Mutating a nanobody against the flagellar secretion chaperone FliS

Target, FliS from Psychromonas: MRRSLQQYKNSSMNNIEQADPHTLVSLIMQHIQGNLAGAKGAIERKEIENRNTMLTRVIGLIGELQNSLDMEKGGEISTNLYDLYAYMIRRVNQATRHNDAEPLTEVLKLITEIKSGWDGIPLDIRQQYNR

Starting nanobody: QVQLQESGGGLVQAGGSLRLSCAASGTIFRSNVVGWYRQAPGKEREFVAAILPAGSIIYADSVKGRFTISRDNAKNTVYLQMNSLKPEDTAVYYCAVNRLKFLFSGEYYYWGQGTQVTVSS

The two are predicted to dock like this:
């Protein structure tokens, strides 16, 4: 049912869409971006505990994205993303071991590209998959 | 059919604290995202905090450092500890459960009835 009048009568259904998994994935990626940027600053300032806190969050959040992949329905795309997320985690660990911001810049670029593609999915397509 | 029940709302002075609870039937919290959202009068519902399936936590910037989400698996309950409350935190708070799927929308999408939080000056 896509009638605008029906949408008004089902006002509680509008609230469901703000909590949908697409929005949550976008928020996860936003937090990865923020913690990567913060960790780069912590590396520059030699704030080891802050760096560790932020990069531990990044690894956990990337792991959540990796664990959320549907390997059955997603086929090759899911396999490629799984491997890409694993690569990103390895690069974050390298940044920690060497106190080196360069791997974090690379991971930040990668997650930003993934997020751009994710955010570009139209709302009506997202609602079809919620059924 | 999963049902979510929020509790713990109320009236509190600015600077005070409240703890919200979200109890669910069954084991719906395992393997799912559990989140808190809020809606102030005349505003759209906004994200507050979530605990993800593997235990990772995300917060909205406006509550980071003041709010803490936690999960008690034995009680099948998720909590939102709200400290240093401000008048702008006044809203109806909702618990929601979703399945996190990157390439696909989740299979579960449940809301609680909401609990009112009012923070007075």
């Amino acid at each position: 049912m896509r009638r605008s009048l029906q949408q008004y009568k089902n006002s509680s259904m509008n609230n469901i869409e703000q909590a949908d998994p697409h929005t949550l994935v976008s928020l996860i990626m936003q937090h990865i971006q923020g913690n990567l940027a913060g960790a780069k600053g912590a590396i520059e300032r030699k704030e080891i505990e802050n760096r560790n806190t932020m990069l531990t969050r990044v690894i956990g959040l990337i792991g959540e994205l990796q664990n959320s992949l549907d390997m059955e329905k997603g086929g090759e795309i899911s396999t490629n993303l799984y491997d890409l997320y694993a690569y990103m985690i390895r690069r974050v660990n390298q940044a920690t071991r060497h106190n080196d911001a360069e791997p974090l810049t690379e991971v930040l670029k990668l997650i930003t590209e993934i997020k751009s593609g994710w955010d570009g999915i139209p709302l009506d397509i997202r609602q079809q998959y919620n059924r | 059919q999963v049902q979510l029940q929020e509790s713990g709302g109320g009236l509190v002075q600015a600077g005070g604290s409240l703890r919200l609870s979200c109890a669910a039937s069954g084991t719906i919290f395992r393997s799912n995202v559990v989140g808190w959202y809020r809606q102030a009068p005349g505003k759209e519902r906004e994200f507050v905090a979530a605990i993800l399936p593997a235990g990772s936590i995300i917060y909205a910037d406006s509550v980071k450092g003041r709010f803490t989400i936690s999960r008690d698996n034995a009680k099948n309950t998720v909590y939102l500890q709200m400290n240093s409350l401000k008048p702008e935190d006044t809203a109806v708070y909702y618990c929601a459960v979703n399945r996190l799927k990157f390439l696909f929308s989740g299979e579960y999408y449940y809301w609680g009835q909401g609990t009112q939080v009012t923070v007075s000056s």

The site was a largely helical surface with adjoining loops. The nanobody's CDR2 hydrogen-bonded to target Glu64, CDR3 covered hydrophobic target residues including Leu24, Val25, Met29 and Trp118, and the framework rested against target Ala19 and Leu27. Numbering is sequential along each chain, not an antibody scheme.

All structures and mutation effects came from computational prediction, and none was measured. Each variant was built on and compared with the template, the best design up to that point.

1. Lys101 to Ile, Phe104 to Tyr and Tyr109 to Glu, all in CDR3, together ranked far worse. Phe104 had lain against target Lys73, and Tyr109 against target Asp20, which might repel a glutamate. The variant had no reliable pose, and the three effects could not be separated.

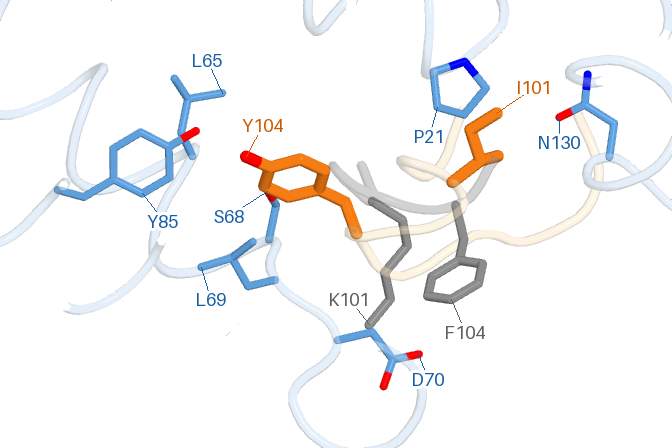
Phe104 to Tyr and Lys101 to Ile on the template's pose near target Ser68 and Asp70, with old side chains gray, new ones orange and target residues blue. Each close-up shows one of several predicted models, with close polar atoms joined by dashes; only those that persist from model to model count as bonds in the text.

2. With Lys101 to Leu alone, predicted affinity fell sharply and no dependable pose emerged. The lysine had only grazed target Pro21, Val25, Ser68 and Trp118, so its contacts did not explain the loss.

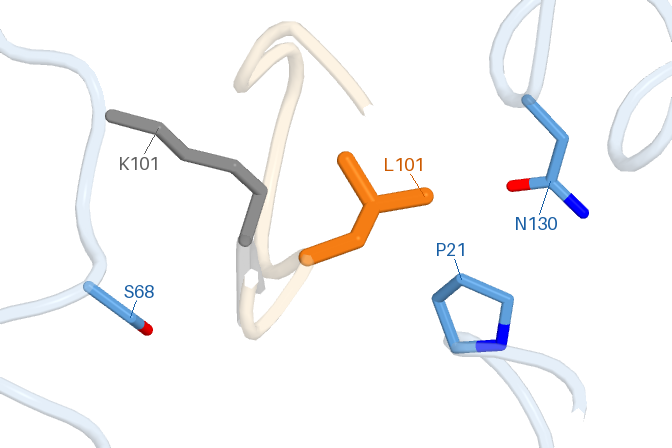
Lys101 to Leu, with target Pro21, Ser68 and Asn130.

3. Lys101 to Tyr ranked worse. The ring kept only faint contact with target Val25 and Ser68. Since every replacement tried here was uncharged, the lysine's charge or flexibility may have mattered.

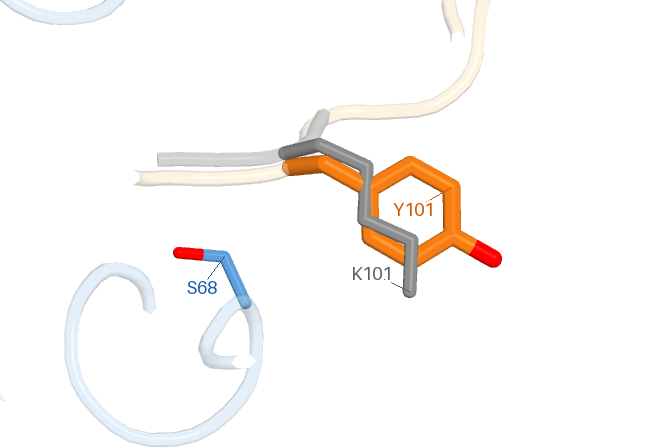
Lys101 to Tyr beside target Ser68.

4. Ile58 to Ala, in CDR2, lowered predicted affinity greatly. The isoleucine had packed against target His31, and a methyl group was probably too short to replace it. The variant could not be placed with confidence.

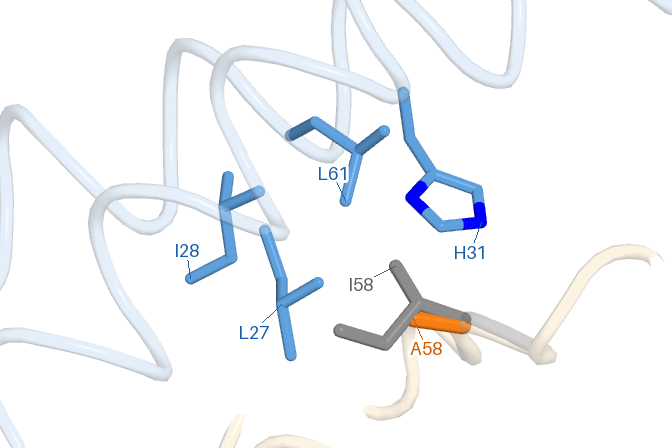
Ile58 to Ala on the template's pose, with target Leu27, Ile28, His31 and Leu61.

5. Ser105 to Thr, in CDR3, left the ranking about level. Serine had brushed target Tyr129 and Asn130, and threonine brushed target Lys73, Tyr129 and Arg131. The extra methyl apparently found little to grip.

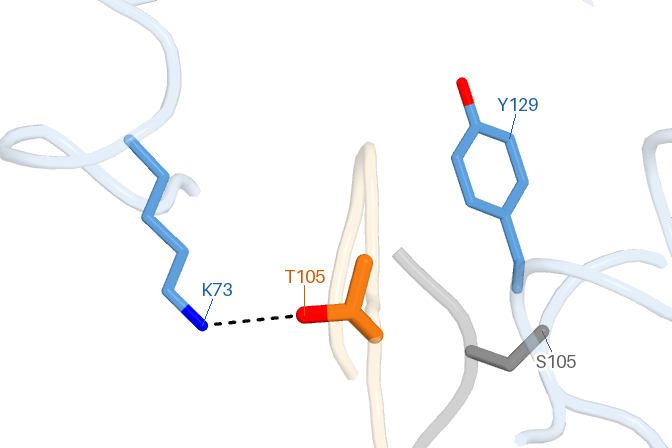
Ser105 to Thr near target Lys73 and Tyr129.

6. Predicted affinity rose with Glu107 to Ser, in CDR3. The glutamate had no consistent partner, while serine lightly touched target Ala19 and Pro21, and binder Leu103 gained packing against target Trp118. Removing a negative charge near target Asp20 may have helped. This variant became the template.

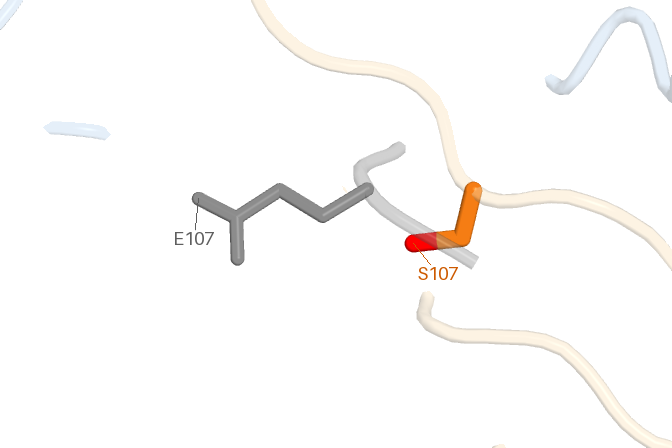
Glu107 to Ser, with no target residue close enough to be drawn.

7. Phe104 to Trp, Gly106 to Pro and Tyr109 to Leu made little net difference, and the template stayed. Trp104 kept target Lys73 and Gly74 as neighbors but traded target Tyr129 for Ile77. Pro106 remained peripheral, and Leu109 met target Ala19 as tyrosine had. Opposing effects could have cancelled.

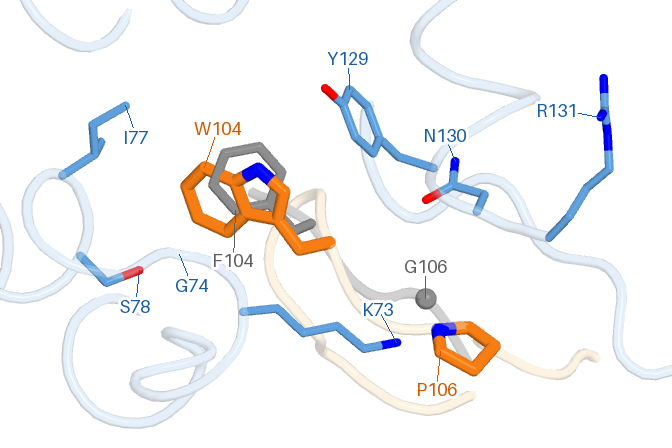
Phe104 to Trp and Gly106 to Pro, with target Lys73, Gly74, Ile77 and Tyr129.

8. Ser56 to Tyr, in CDR2, ranked worse. Serine had hydrogen-bonded to the target's Gly60 backbone and, through both side chain and backbone, to target Glu64. Tyrosine instead bonded to target His31 and packed against target Arg57 and Leu61. The pose shifted, costing binder Gly55 and Tyr59 their backbone bonds to the target. The ring seemed too bulky for this close polar fit.

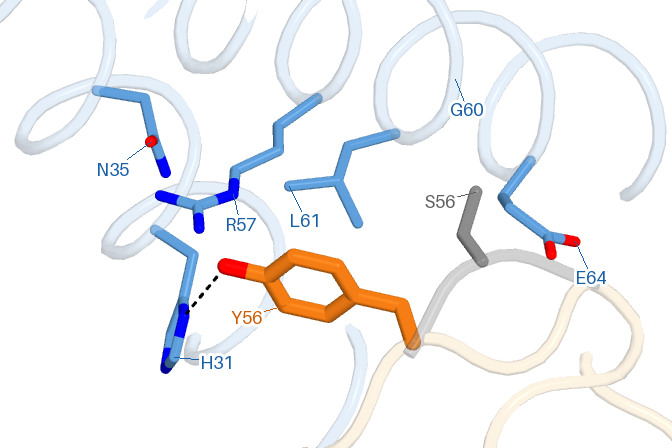
Ser56 to Tyr among target His31, Arg57, Gly60, Leu61 and Glu64.

9. Shortening Leu103 to Val, in CDR3, reduced predicted affinity. Both side chains packed against target Trp118, so the contacts offered no clear reason. Valine may have filled the space less well.

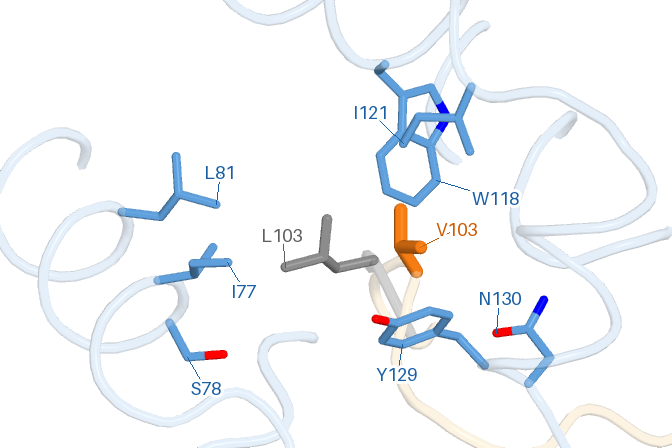
Leu103 to Val near target Ile77, Leu81 and Trp118.

10. Leu52 to Asn, Ser107 to Met and Tyr109 to His ranked far worse, with no trustworthy pose. CDR2's Leu52 had packed against target Ile28 and Glu64, while Ser107 and Tyr109 lay by target Ala19. A polar amide beside Ile28 was a plausible cost, but it was not tested alone.

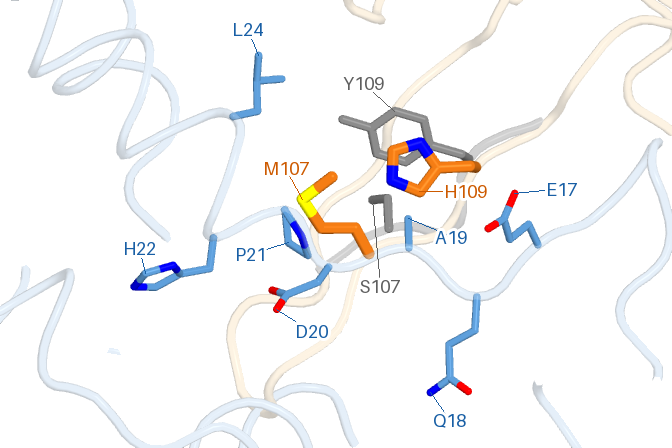
Tyr109 to His and Ser107 to Met on the template's pose, near target Ala19, Asp20 and Pro21.

11. Ala54 to Leu, in CDR2, ranked better and became the template. The backbone hydrogen bond to target Glu64 survived, and the longer side chain added packing against target Glu64 and Asn67, probably covering their nonpolar carbons. Binder Tyr109 also picked up contact with target Asp20.

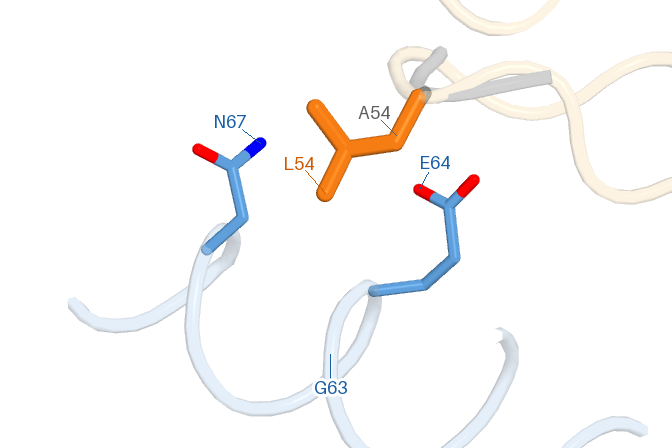
Ala54 to Leu, with target Gly63, Glu64 and Asn67.

12. Val33 to Ala, Asn98 to Phe and Phe102 to Met raised predicted affinity, and all three were carried forward. In CDR1, Ala33 largely let go of target Leu24. In CDR3, Phe98 covered target Asp20, Pro21 and Leu24, where asparagine had hardly reached. Met102 kept target Val25, Met29 and Trp118 and the backbone bond to target Ser68, gaining target Leu65 while losing packing with others, including Leu69 and Leu81. Binder Lys101 gained a backbone bond to target Tyr129. The smaller residue at 33 may have made room for the new ring, but no mutation could be credited individually.

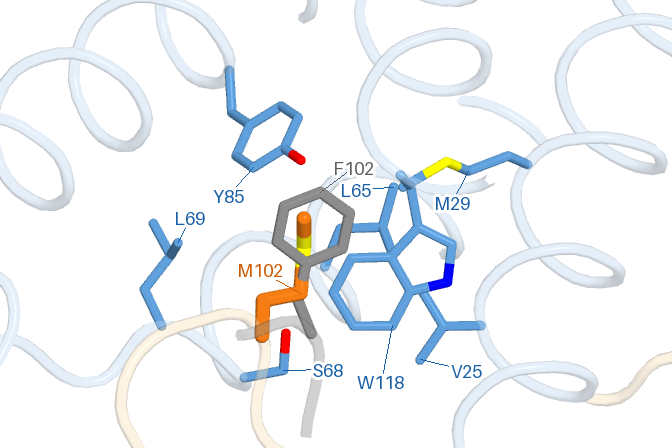
Phe102 to Met among target Val25, Met29, Leu65, Ser68 and Trp118.

13. Ser56 to Lys, Phe104 to Leu and Tyr109 to Ala brought a large fall in predicted affinity. Lys56 kept its backbone bond to target Glu64 but lost serine's side-chain bonds. Leu104 left target Lys73, Gly74 and Ile77 for a patch around target Trp118 and Ile121. Ala109 held target Pro21 but lost Asn130. Any of these could have contributed.

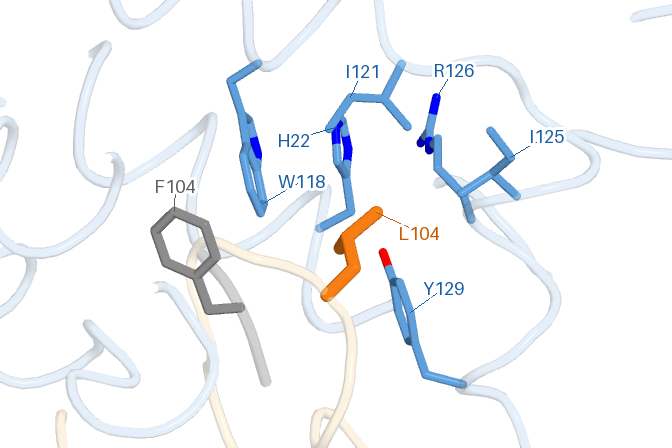
Phe104 to Leu, with target His22, Trp118, Ile121 and Tyr129.

14. Phe104 to Leu by itself ranked worse, though less severely than the triple variant. Leucine gave up the ring's packing against target Lys73, Gly74 and Ile77 and merely skimmed target Tyr129. Binder Ser105 also lost its hydrogen bond to target Asp70. A broad aromatic face appeared to suit this spot better.

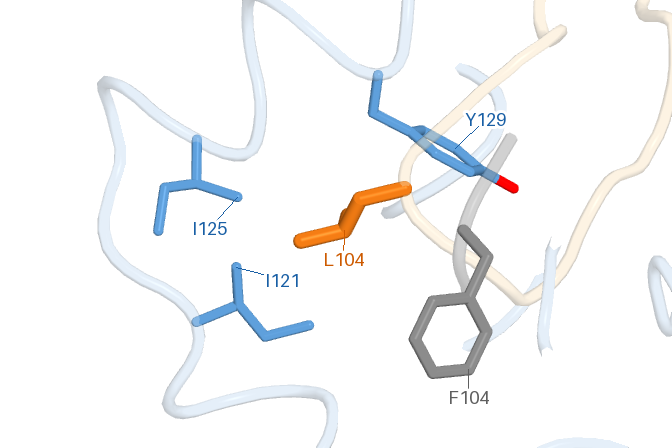
Phe104 to Leu near target Ile121, Ile125 and Tyr129.

15. Predicted affinity fell with Ser105 to Ile, Gly106 to Lys and Tyr109 to Pro. Ile105 exchanged the hydrogen bond to target Asp70 for packing against target Pro21, His22 and Trp118 and a backbone bond to target Asn130. Lys106 put a positive charge beside target Lys73, where glycine had carried none, and Pro109 lost most of tyrosine's contact. Repulsion was one possible cause among several.

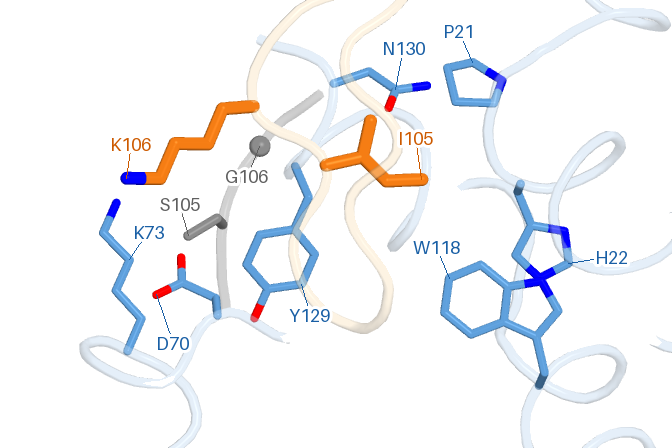
Ser105 to Ile and Gly106 to Lys, with target Pro21, Asp70, Lys73 and Trp118.

16. Ser107 to Lys ranked about the same and was not kept. Serine had by then packed against target Pro21 and Tyr129 and formed backbone bonds to target Tyr129 and Arg131, whereas lysine only brushed target Asn130 and Arg131. Those bonds to the target's tail therefore seemed dispensable.

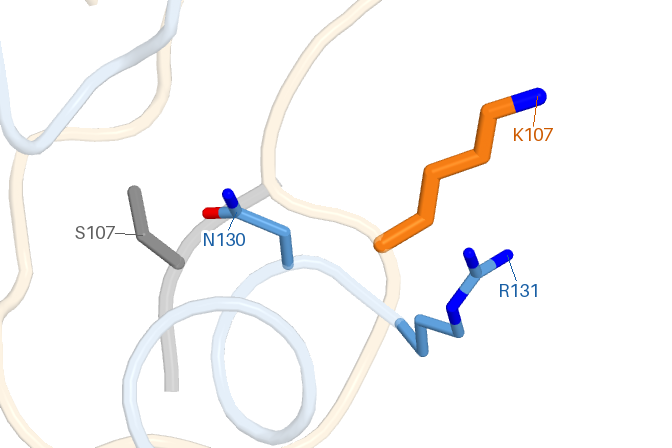
Ser107 to Lys near target Asn130 and Arg131.

The best design was variant 12, carrying Val33 to Ala, Ala54 to Leu, Asn98 to Phe, Phe102 to Met and Glu107 to Ser. It ranked far better than the start, with a confidently predicted interface.

Final nanobody: QVQLQESGGGLVQAGGSLRLSCAASGTIFRSNAVGWYRQAPGKEREFVAAILPLGSIIYADSVKGRFTISRDNAKNTVYLQMNSLKPEDTAVYYCAVFRLKMLFSGSYYYWGQGTQVTVSS

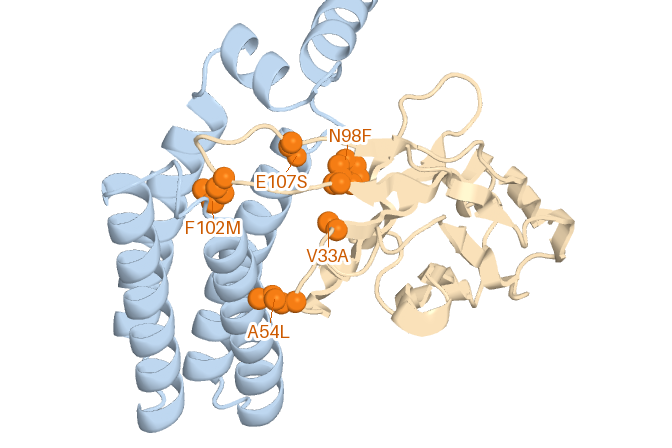
The final complex, with the target pale blue, the binder pale orange and the mutated side chains as orange spheres.

The predictions favored a CDR2 fitted closely around target Glu64, with backbone bonds from binder positions 54 to 56, a small hydrogen-bonding serine at 56, leucine at 54, and Leu52 and Ile58 covering target Ile28 and His31. In CDR3 they favored hydrophobic side chains: Phe98 and Leu100 over target Pro21 and Leu24, and Met102 among target Val25, Met29 and Trp118, although Phe98 and Met102 were only tested within a group. They also favored lysine at 101, leucine at 103 and an aromatic ring at 104 against target Lys73 and Ile77.

The clearest changes to avoid, by predicted affinity, were shrinking Ile58 or Leu103, putting tyrosine at 56, replacing Lys101 with leucine or tyrosine, and putting leucine at 104. Position 107 accepted serine or lysine and fared worse with glutamate.